# An antibody Fv against enamine deaminase RidA

The target was enamine deaminase RidA from Alphaproteobacteria.

Target sequence: MAKRKSINYPGFKHENPIPNASRIGNILMSSIISGRDPATSQMPPELDAQVTNIFKQIKLCVEAAGGTVDDIIKVNFWMKDPATGRKALNGEWSTMFPDPESRPARHTLALPQNAANHVTCDFTAVIGG

Starting Fv: VH: QVQLQESGPGLVKPSETLSLTCTVSGFSVSRGIWHWVRQAPGKGLEWLGVILKNGITKYNTPFTSRLTISVDTSKNQFSLKLSSVTAADTAVYYCAREYKAGFDHWGQGTLVTVSS VL: EIVLTQSPDFQSVTPKEKVTITCRASQSVYDEVHWYQQKPDQSPKLLIKHADELESGIPSRFSGSGSGTDFTLTINSLEAEDAATYYCQQSFSWPFTFGQGTKLEIK

Predicted starting complex, target first:
């Protein structure tokens, strides 16, 4: 029976008692990923900088679990303005997932206007399949 | 600071294999997405194919049986082989890097003539 | 395969005028169209990515717009060095394709 394993990558630790991600067997699910710089822990004010940091952390997280970005099947984003904010994702998205025939599913949802973050995400991966 | 430079023979005989190398400097070839594009004299740009970071290749439909793109990480190079060439394969051949969907760096191009 | 059709094929233009080049895709490509400039005997140079994002180092007189099937490259006040051939390119699906090109010359 596969045991649940907590996965953590360097550069960020949640203040709540949650790991960066959780894995049972082939299935990995991340906790919330924010736009903090994984090297400095600072939150840049700009949306584009937060997006860049999110994509760095997606890669760090899946690799810490023993997978690669090719194992990611779904990414959820939360943004203050999804209608205009989706475009800010597309540069990093097409860089990480350059094969139009092999991209994860994506869903973009709203954050409250008073949120400190412009964008956050989580993802699901299937590793070893 | 990223630079790409094509190299290879400028003349290839019909039915032989066209072989080109793109030397990458200022960036690791293992971290990039690398394309080949060609341009026949007086004509437009034609996309040939790509090698992705995970080694998967995609080729334009007319070339699927003749084209091979590969990477040599030890030399920081990627290459193109096009077999069974004809005069229709005479073109300037460009290597290019894809970054955020655009081809942001290109080699200078090398003319390959297919002639007896 | 997605066909990109540019219009016009050729245009002779006066400096300081506004120039518009169009690119029509045979099916929707969302915003996955990119624009390149190619001067004689030179490699293509990226101008615009994702329909409207100006590449770093490109003069602000260049702009792009569009989504879906219809895209436009605009040069707001043409300069002599803008005489070149312009190509659109889509990255929505394999194989990637280029438009046939639009050649601009100075009157």
């Amino acid at each position: 029976m596969a045991k649940r394993k907590s996965i953590n990558y360097p550069g960020f630790k949640h203040e709540n008692p949650i790991p960066n991600a959780s894995r049972i067997g082939n299935i990995l699910m991340s906790s919330i990923i924010s736009g903090r710089d994984p090297a400095t822990s600072q939150m840049p004010p700009e949306l584009d900088a937060q997006v860049t940091n999110i994509f760095k952390q997606i890669k760090l997280c899946v690799e810490a679990a023993g997978g690669t970005v090719d194992d990611i099947i779904k990414v959820n984003f939360w943004m203050k303005d999804p209608a205009t904010g989706r475009k800010a994702l597309n540069g990093e998205w097409s860089t990480m997932f350059p094969d139009p025939e092999s991209r994860p599913a994506r869903h973009t949802l709203a954050l409250p206007q008073n949120a400190a973050n412009h964008v956050t995400c989580d993802f699901t991966a299937v590793i070893g399949g | 600071q990223v630079q790409l430079q094509e190299s290879g023979p400028g003349l290839v005989k019909p039915s032989e294999t066209l072989s080109l190398t793109c030397t990458v400097s200022g960036f690791s070839v293992s971290r990039g997405i690398w394309h080949w594009v060609r341009q026949a004299p007086g004509k437009g740009l034609e996309w040939l194919g790509v090698i992705l970071k995970n080694g998967i290749t995609k080729y334009n439909t007319p070339f699927t049986s003749r084209l091979t793109i590969s990477v040599d990480t030890s030399k920081n190079q990627f290459s193109l082989k096009l077999s069974s060439v004809t005069a229709a394969d005479t073109a300037v051949y460009y290597c290019a890097r894809e970054y955020k969907a655009g081809f942001d760096h290109w080699g200078q191009g090398t003319l390959v003539t297919v002639s007896s | 395969e997605i066909v990109l059709t540019q219009s016009p094929d050729f245009q002779s233009v006066t400096p300081k005028e506004k120039v518009t080049i169009t690119c029509r895709a045979s099916q929707s490509v969302y915003d996955e169209v990119h624009w390149y400039q190619q001067k004689p005997d030179q490699s293509p140079k990226l101008l615009i990515k994702h329909a409207d994002e100006l590449e770093s180092g490109i003069p602000s007189r260049f702009s792009g717009s569009g989504s879906g099937t219809d895209f436009t490259l605009t040069i707001n006040s043409l300069e002599a060095e803008d005489a070149a051939t312009y190509y659109c390119q889509q990255s929505f699906s394999w194989p990637f394709t280029f438009g046939q090109g639009t050649k601009l010359e100075i009157k």

All structures and binding outcomes were computed predictions, not measurements.

## The CDR-H2 face

The first mutant was H:L52F (H: and L: mark the binder's heavy and light chains, target residues have no prefix, and each chain is numbered sequentially). H:L52 lay against P98 and D99 in a target loop. The predicted consequence was that binding worsened sharply, and the starting design remained the running best. No reliable complex emerged, possibly because the ring was too bulky for the site.

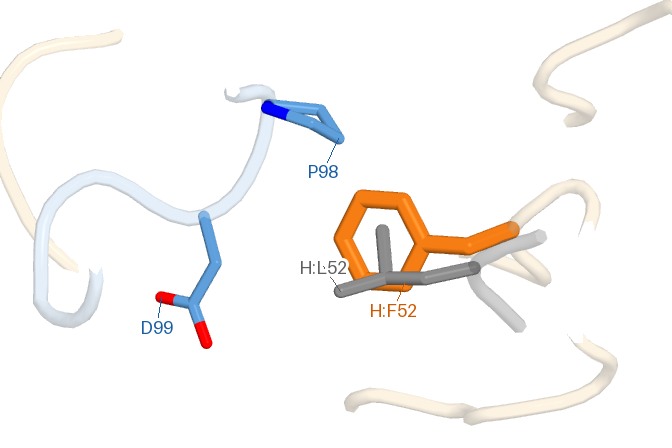
H:L52F beside target P98 and D99, with the old side chain in gray, the new one in orange and target residues in blue. Throughout, dashed lines are the polar contacts of just the one model drawn; the text counts only contacts that most of the models share.

H:N54K/L:E53T replaced an asparagine hydrogen-bonded to D70 and a CDR-L2 glutamate salt-bridged to K87. Modelled binding showed a large loss relative to the running best. The Fv could not be placed with confidence, and the removal of either polar contact may have been responsible.

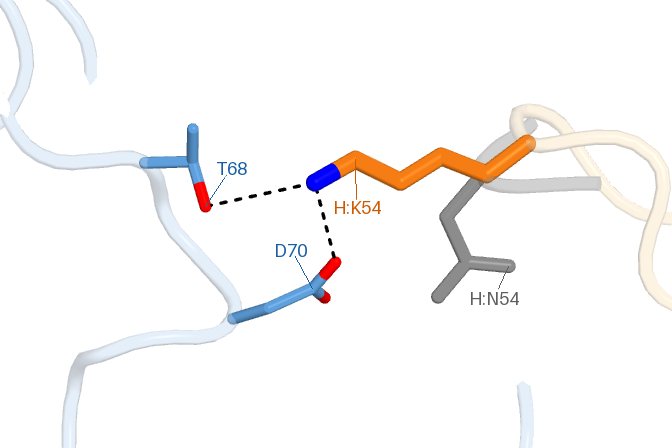
H:N54K beside target T68 and D70.

## The CDR3 loops

L:W94T changed a CDR-L3 tryptophan that covered D99, P100 and E101 and hydrogen-bonded to D99. Due to this mutation, the predicted interaction was severely undermined. The binding mode became uncertain, suggesting that threonine could not replace the broad indole surface.

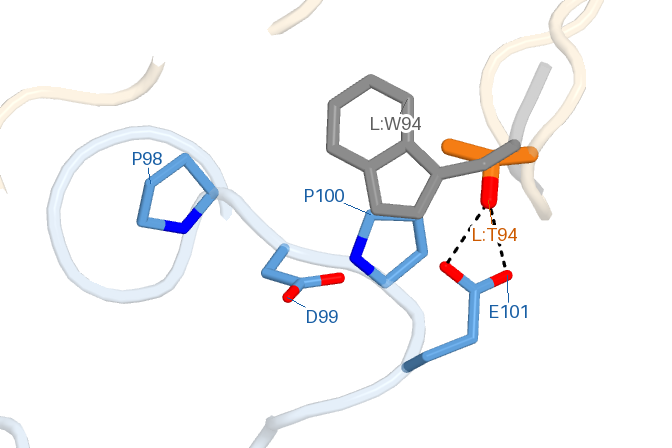
L:W94T beside target P98, D99, P100 and E101.

H:K100L altered a CDR-H3 lysine that rested on G91 and E92 in a target helix, with a salt bridge to E92 and a backbone hydrogen bond to T95. Carrying it, the Fv was predicted to be a far weaker binder than the running best. There was no dependable pose, and a purely hydrophobic side chain may have suited this polar surface poorly.

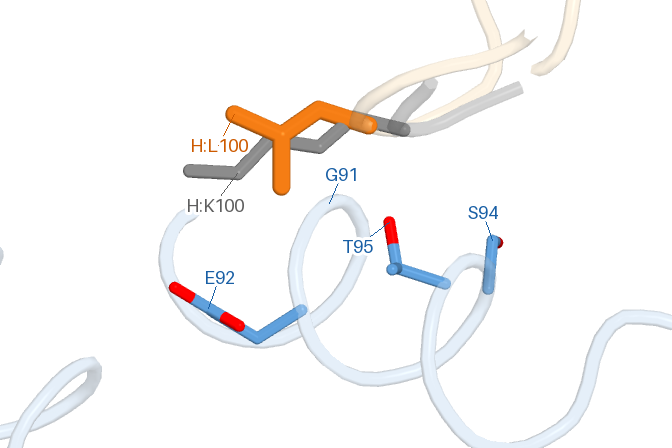
H:K100L beside target G91, E92, S94 and T95.

L:W94A put alanine in place of the tryptophan spanning D99 to E101. Binding was expected to be much weaker than the running best's. As with threonine, no convincing complex formed, consistent with a need for the ring's packing, its hydrogen bond or both.

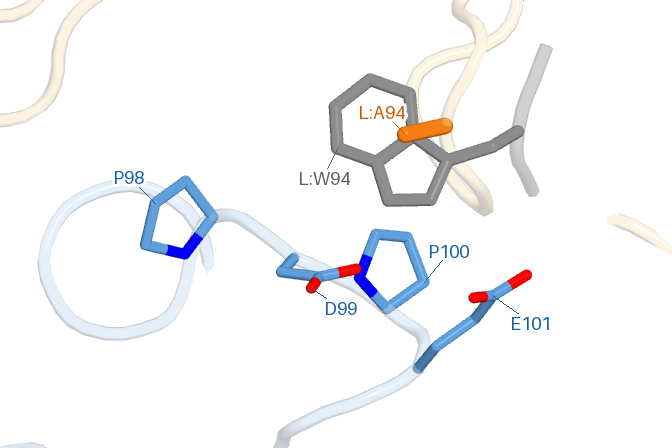
L:W94A beside target P98, D99, P100 and E101.

L:S93I changed the neighbouring serine, which only grazed P100. Computed binding worsened greatly. No trustworthy pose remained, and the serine's slight contact did not explain so large an effect.

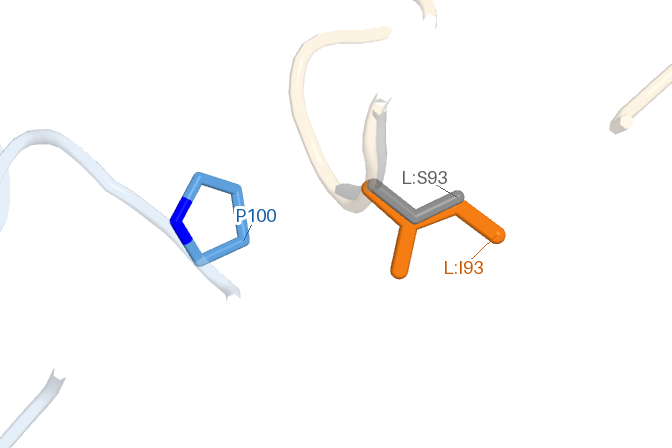
L:S93I beside target P100.

## Around the target's K87–E101 stretch

H:I56K replaced a CDR-H2 isoleucine that had no consistent contact with the target. The predicted result was a gain in binding, and this mutant became the running best. H:K56 formed a salt bridge to D99, H:K58 gave up its own bridge to that residue, and H:Y99 settled against T95. An extra positive charge probably suited the acidic loop, allowing D99 and E101 a lysine each.

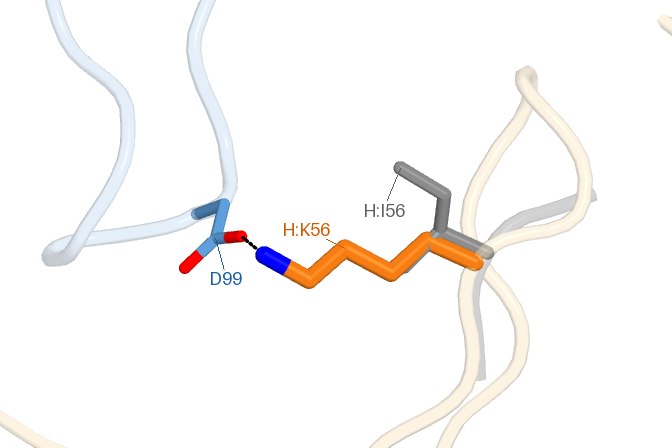
H:I56K beside target D99.

L:H50Y changed a CDR-L2 histidine that shared a backbone hydrogen bond with K87. The modelled interaction was essentially undisturbed in strength, and the mutation was not kept. Tyrosine retained that bond, leaned on N90, and hydrogen-bonded to S94 and the N90 backbone. Elsewhere, H:K53 bonded to the T95 backbone, but L:E53 lost its salt bridge to K87, so gains and losses may have cancelled.

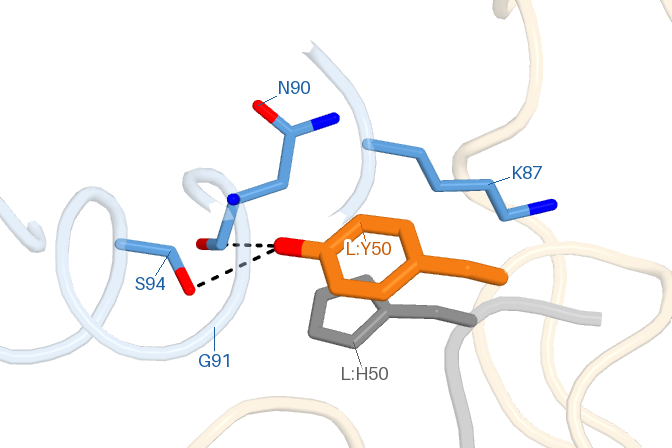
L:H50Y beside target K87, N90, G91 and S94.

L:W94T came up again, now alongside H:K56, removing the tryptophan's contacts with D99, P100 and E101. This Fv was predicted to bind far more weakly than the running best. Its placement was unresolved, so the added lysine apparently could not compensate for the missing indole.

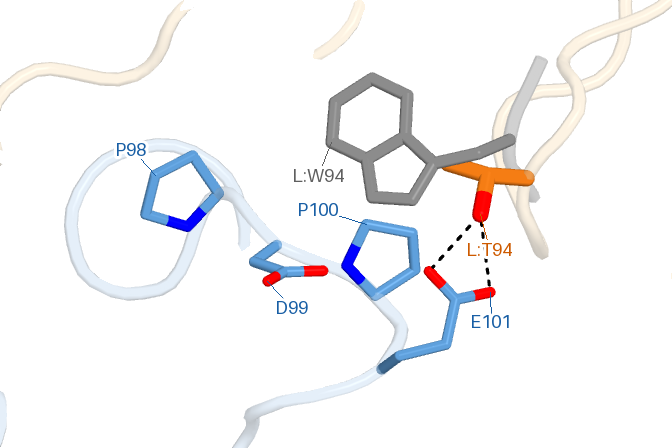
L:W94T beside target P98, D99, P100 and E101.

H:L52D introduced an acid where leucine met P98 and D99. Expected binding fell far below the running best's. No credible pose was found. Aspartate probably sacrificed nonpolar packing and repelled D99, which, together with the phenylalanine result, suggested that both size and chemistry mattered here.

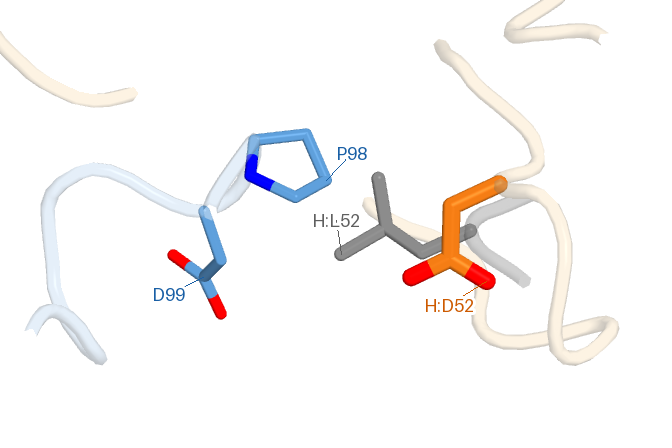
H:L52D beside target P98 and D99.

H:L52F/H:K100R changed both the leucine on P98 and D99 and the lysine on G91, E92 and T95. Predicted binding deteriorated sharply, and the complex was poorly defined. Because H:L52F had already been damaging alone, the arginine could not be judged separately.

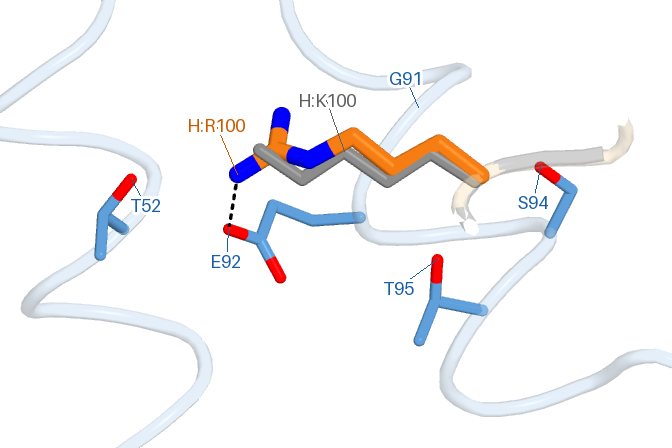
H:K100R beside target T52, G91, E92, S94 and T95.

H:K53R replaced a CDR-H2 lysine that only brushed T95. Computed binding showed a gain over the running best, and the mutation was carried forward with H:I56K. Arginine hydrogen-bonded to the backbone of T95 and M96. Its guanidinium group, with several hydrogen-bond donors, probably suited the exposed carbonyls at the end of the helix.

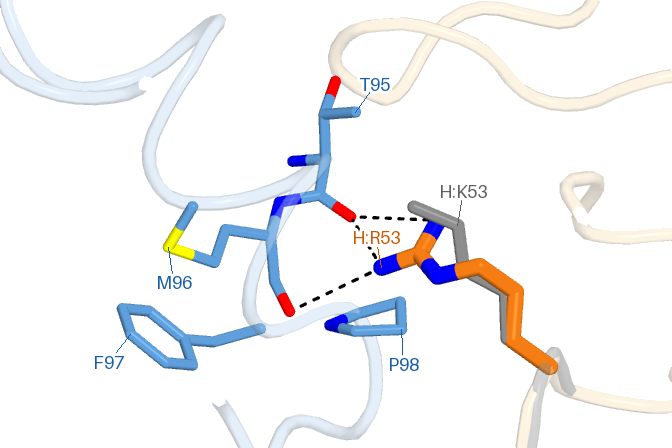
H:K53R beside target T95, M96, F97 and P98.

## The CDR1 loops and CDR-H3

H:I33A shortened the CDR-H1 isoleucine that sat against P98. The predicted interaction was badly undermined. No well-defined complex remained, perhaps because a methyl group left a gap beside the proline.

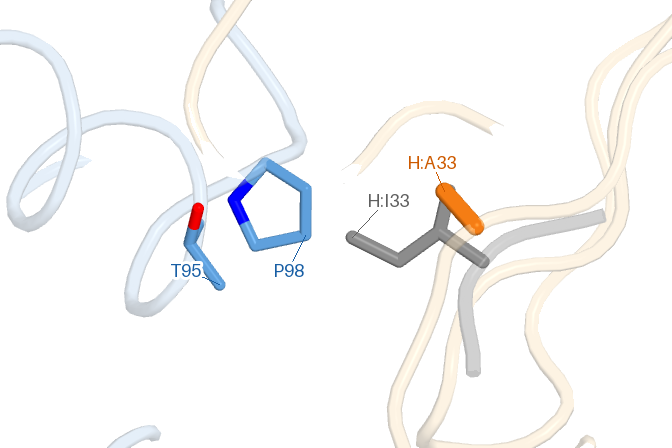
H:I33A beside target T95 and P98.

L:D31P/L:F92H replaced a CDR-L1 aspartate salt-bridged to K87 and a CDR-L3 phenylalanine that skimmed P100. Carrying both, the Fv was predicted to be a stronger binder, and it became the running best. L:P31 made only glancing contact with N90, as did L:H92 with P100. L:E32 gained a salt bridge to R103, while K87 lost its backbone hydrogen bond with L:H50 and both its packing and salt bridge with L:E53. The light chain may have settled into a more favourable position, but neither mutation could be credited alone.

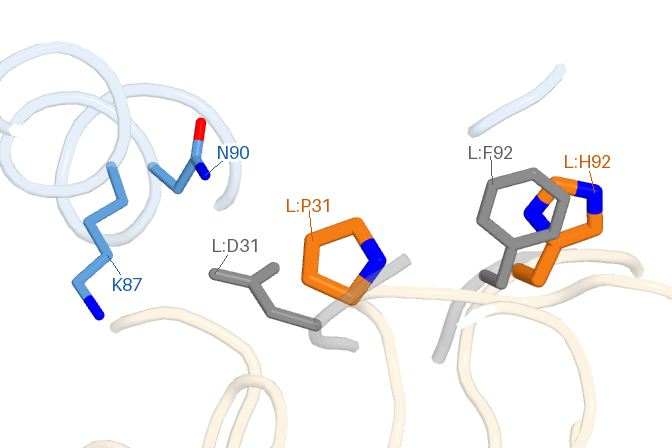
L:D31P/L:F92H with target K87 and N90.

H:I33T/L:V33L changed the isoleucine on P98 and a CDR-L1 valine with no lasting target contact. Binding was expected to be on par with the running best's, and the pair was not retained. Threonine only just reached P98, and L:L33 still made no regular contact. Given the alanine result, a β-branched side chain may have been enough at H:33, although threonine was not tested alone.

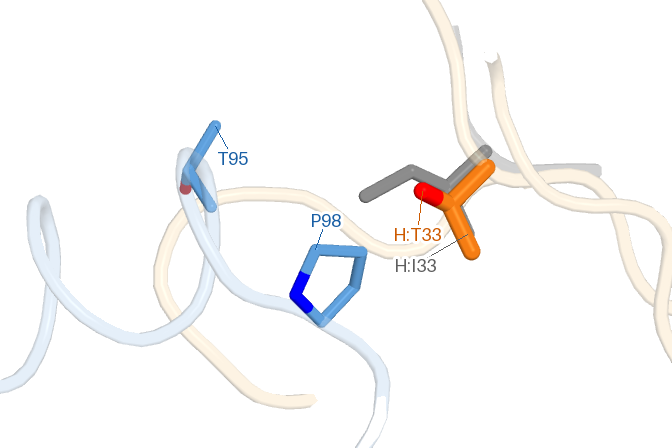
H:I33T beside target T95 and P98.

H:K100Q replaced the lysine that contacted G91, E92 and T95. Predicted binding held about level, and the running best kept its lysine. Glutamine preserved the G91 packing and the backbone hydrogen bond to T95 but lost the contacts with E92. The salt bridge therefore seemed dispensable in this background, and leucine's earlier loss may have reflected polarity or shape more than charge.

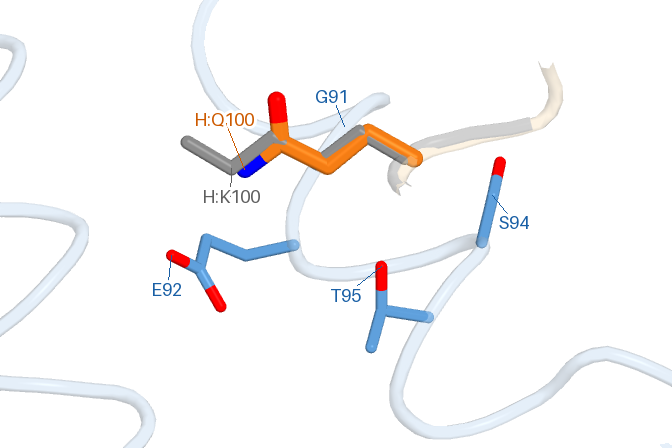
H:K100Q beside target G91, E92, S94 and T95.

## The whole interface

The overall best design carried H:I56K/H:K53R/L:D31P/L:F92H. It had a confidently modelled interface and was predicted to bind far better than the starting Fv.

Final Fv: VH: QVQLQESGPGLVKPSETLSLTCTVSGFSVSRGIWHWVRQAPGKGLEWLGVILRNGKTKYNTPFTSRLTISVDTSKNQFSLKLSSVTAADTAVYYCAREYKAGFDHWGQGTLVTVSS VL: EIVLTQSPDFQSVTPKEKVTITCRASQSVYPEVHWYQQKPDQSPKLLIKHADELESGIPSRFSGSGSGTDFTLTINSLEAEDAATYYCQQSHSWPFTFGQGTKLEIK

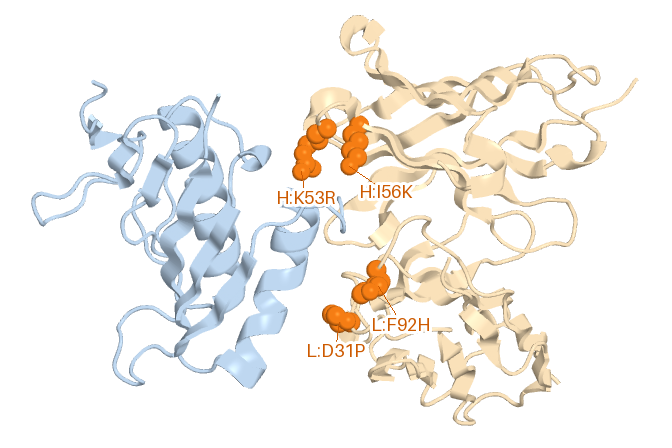
The final complex, with the target in pale blue, the binder in pale orange and side chains that differ from the start as orange spheres.

The predictions favoured a close fit around the target's P98–E101 loop: tryptophan at L:94, leucine at H:52, and isoleucine or possibly threonine at H:33. Around that core, they favoured lysines at H:56 and H:58 for D99 and E101, arginine at H:53 for the backbone at the helix end, and a long polar residue, lysine or glutamine, at H:100. On the light chain they preferred L:P31 and L:H92, tested only as a pair, in a design where L:E32 bridged to R103 and L:D52 to K87.

They disfavoured small residues at L:94, alanine at H:33, phenylalanine or aspartate at H:52, leucine at H:100, isoleucine at L:93, and the H:N54K/L:E53T pair. The single mutations that improved predicted binding left the core intact and gave underused CDR-H2 positions new polar contacts.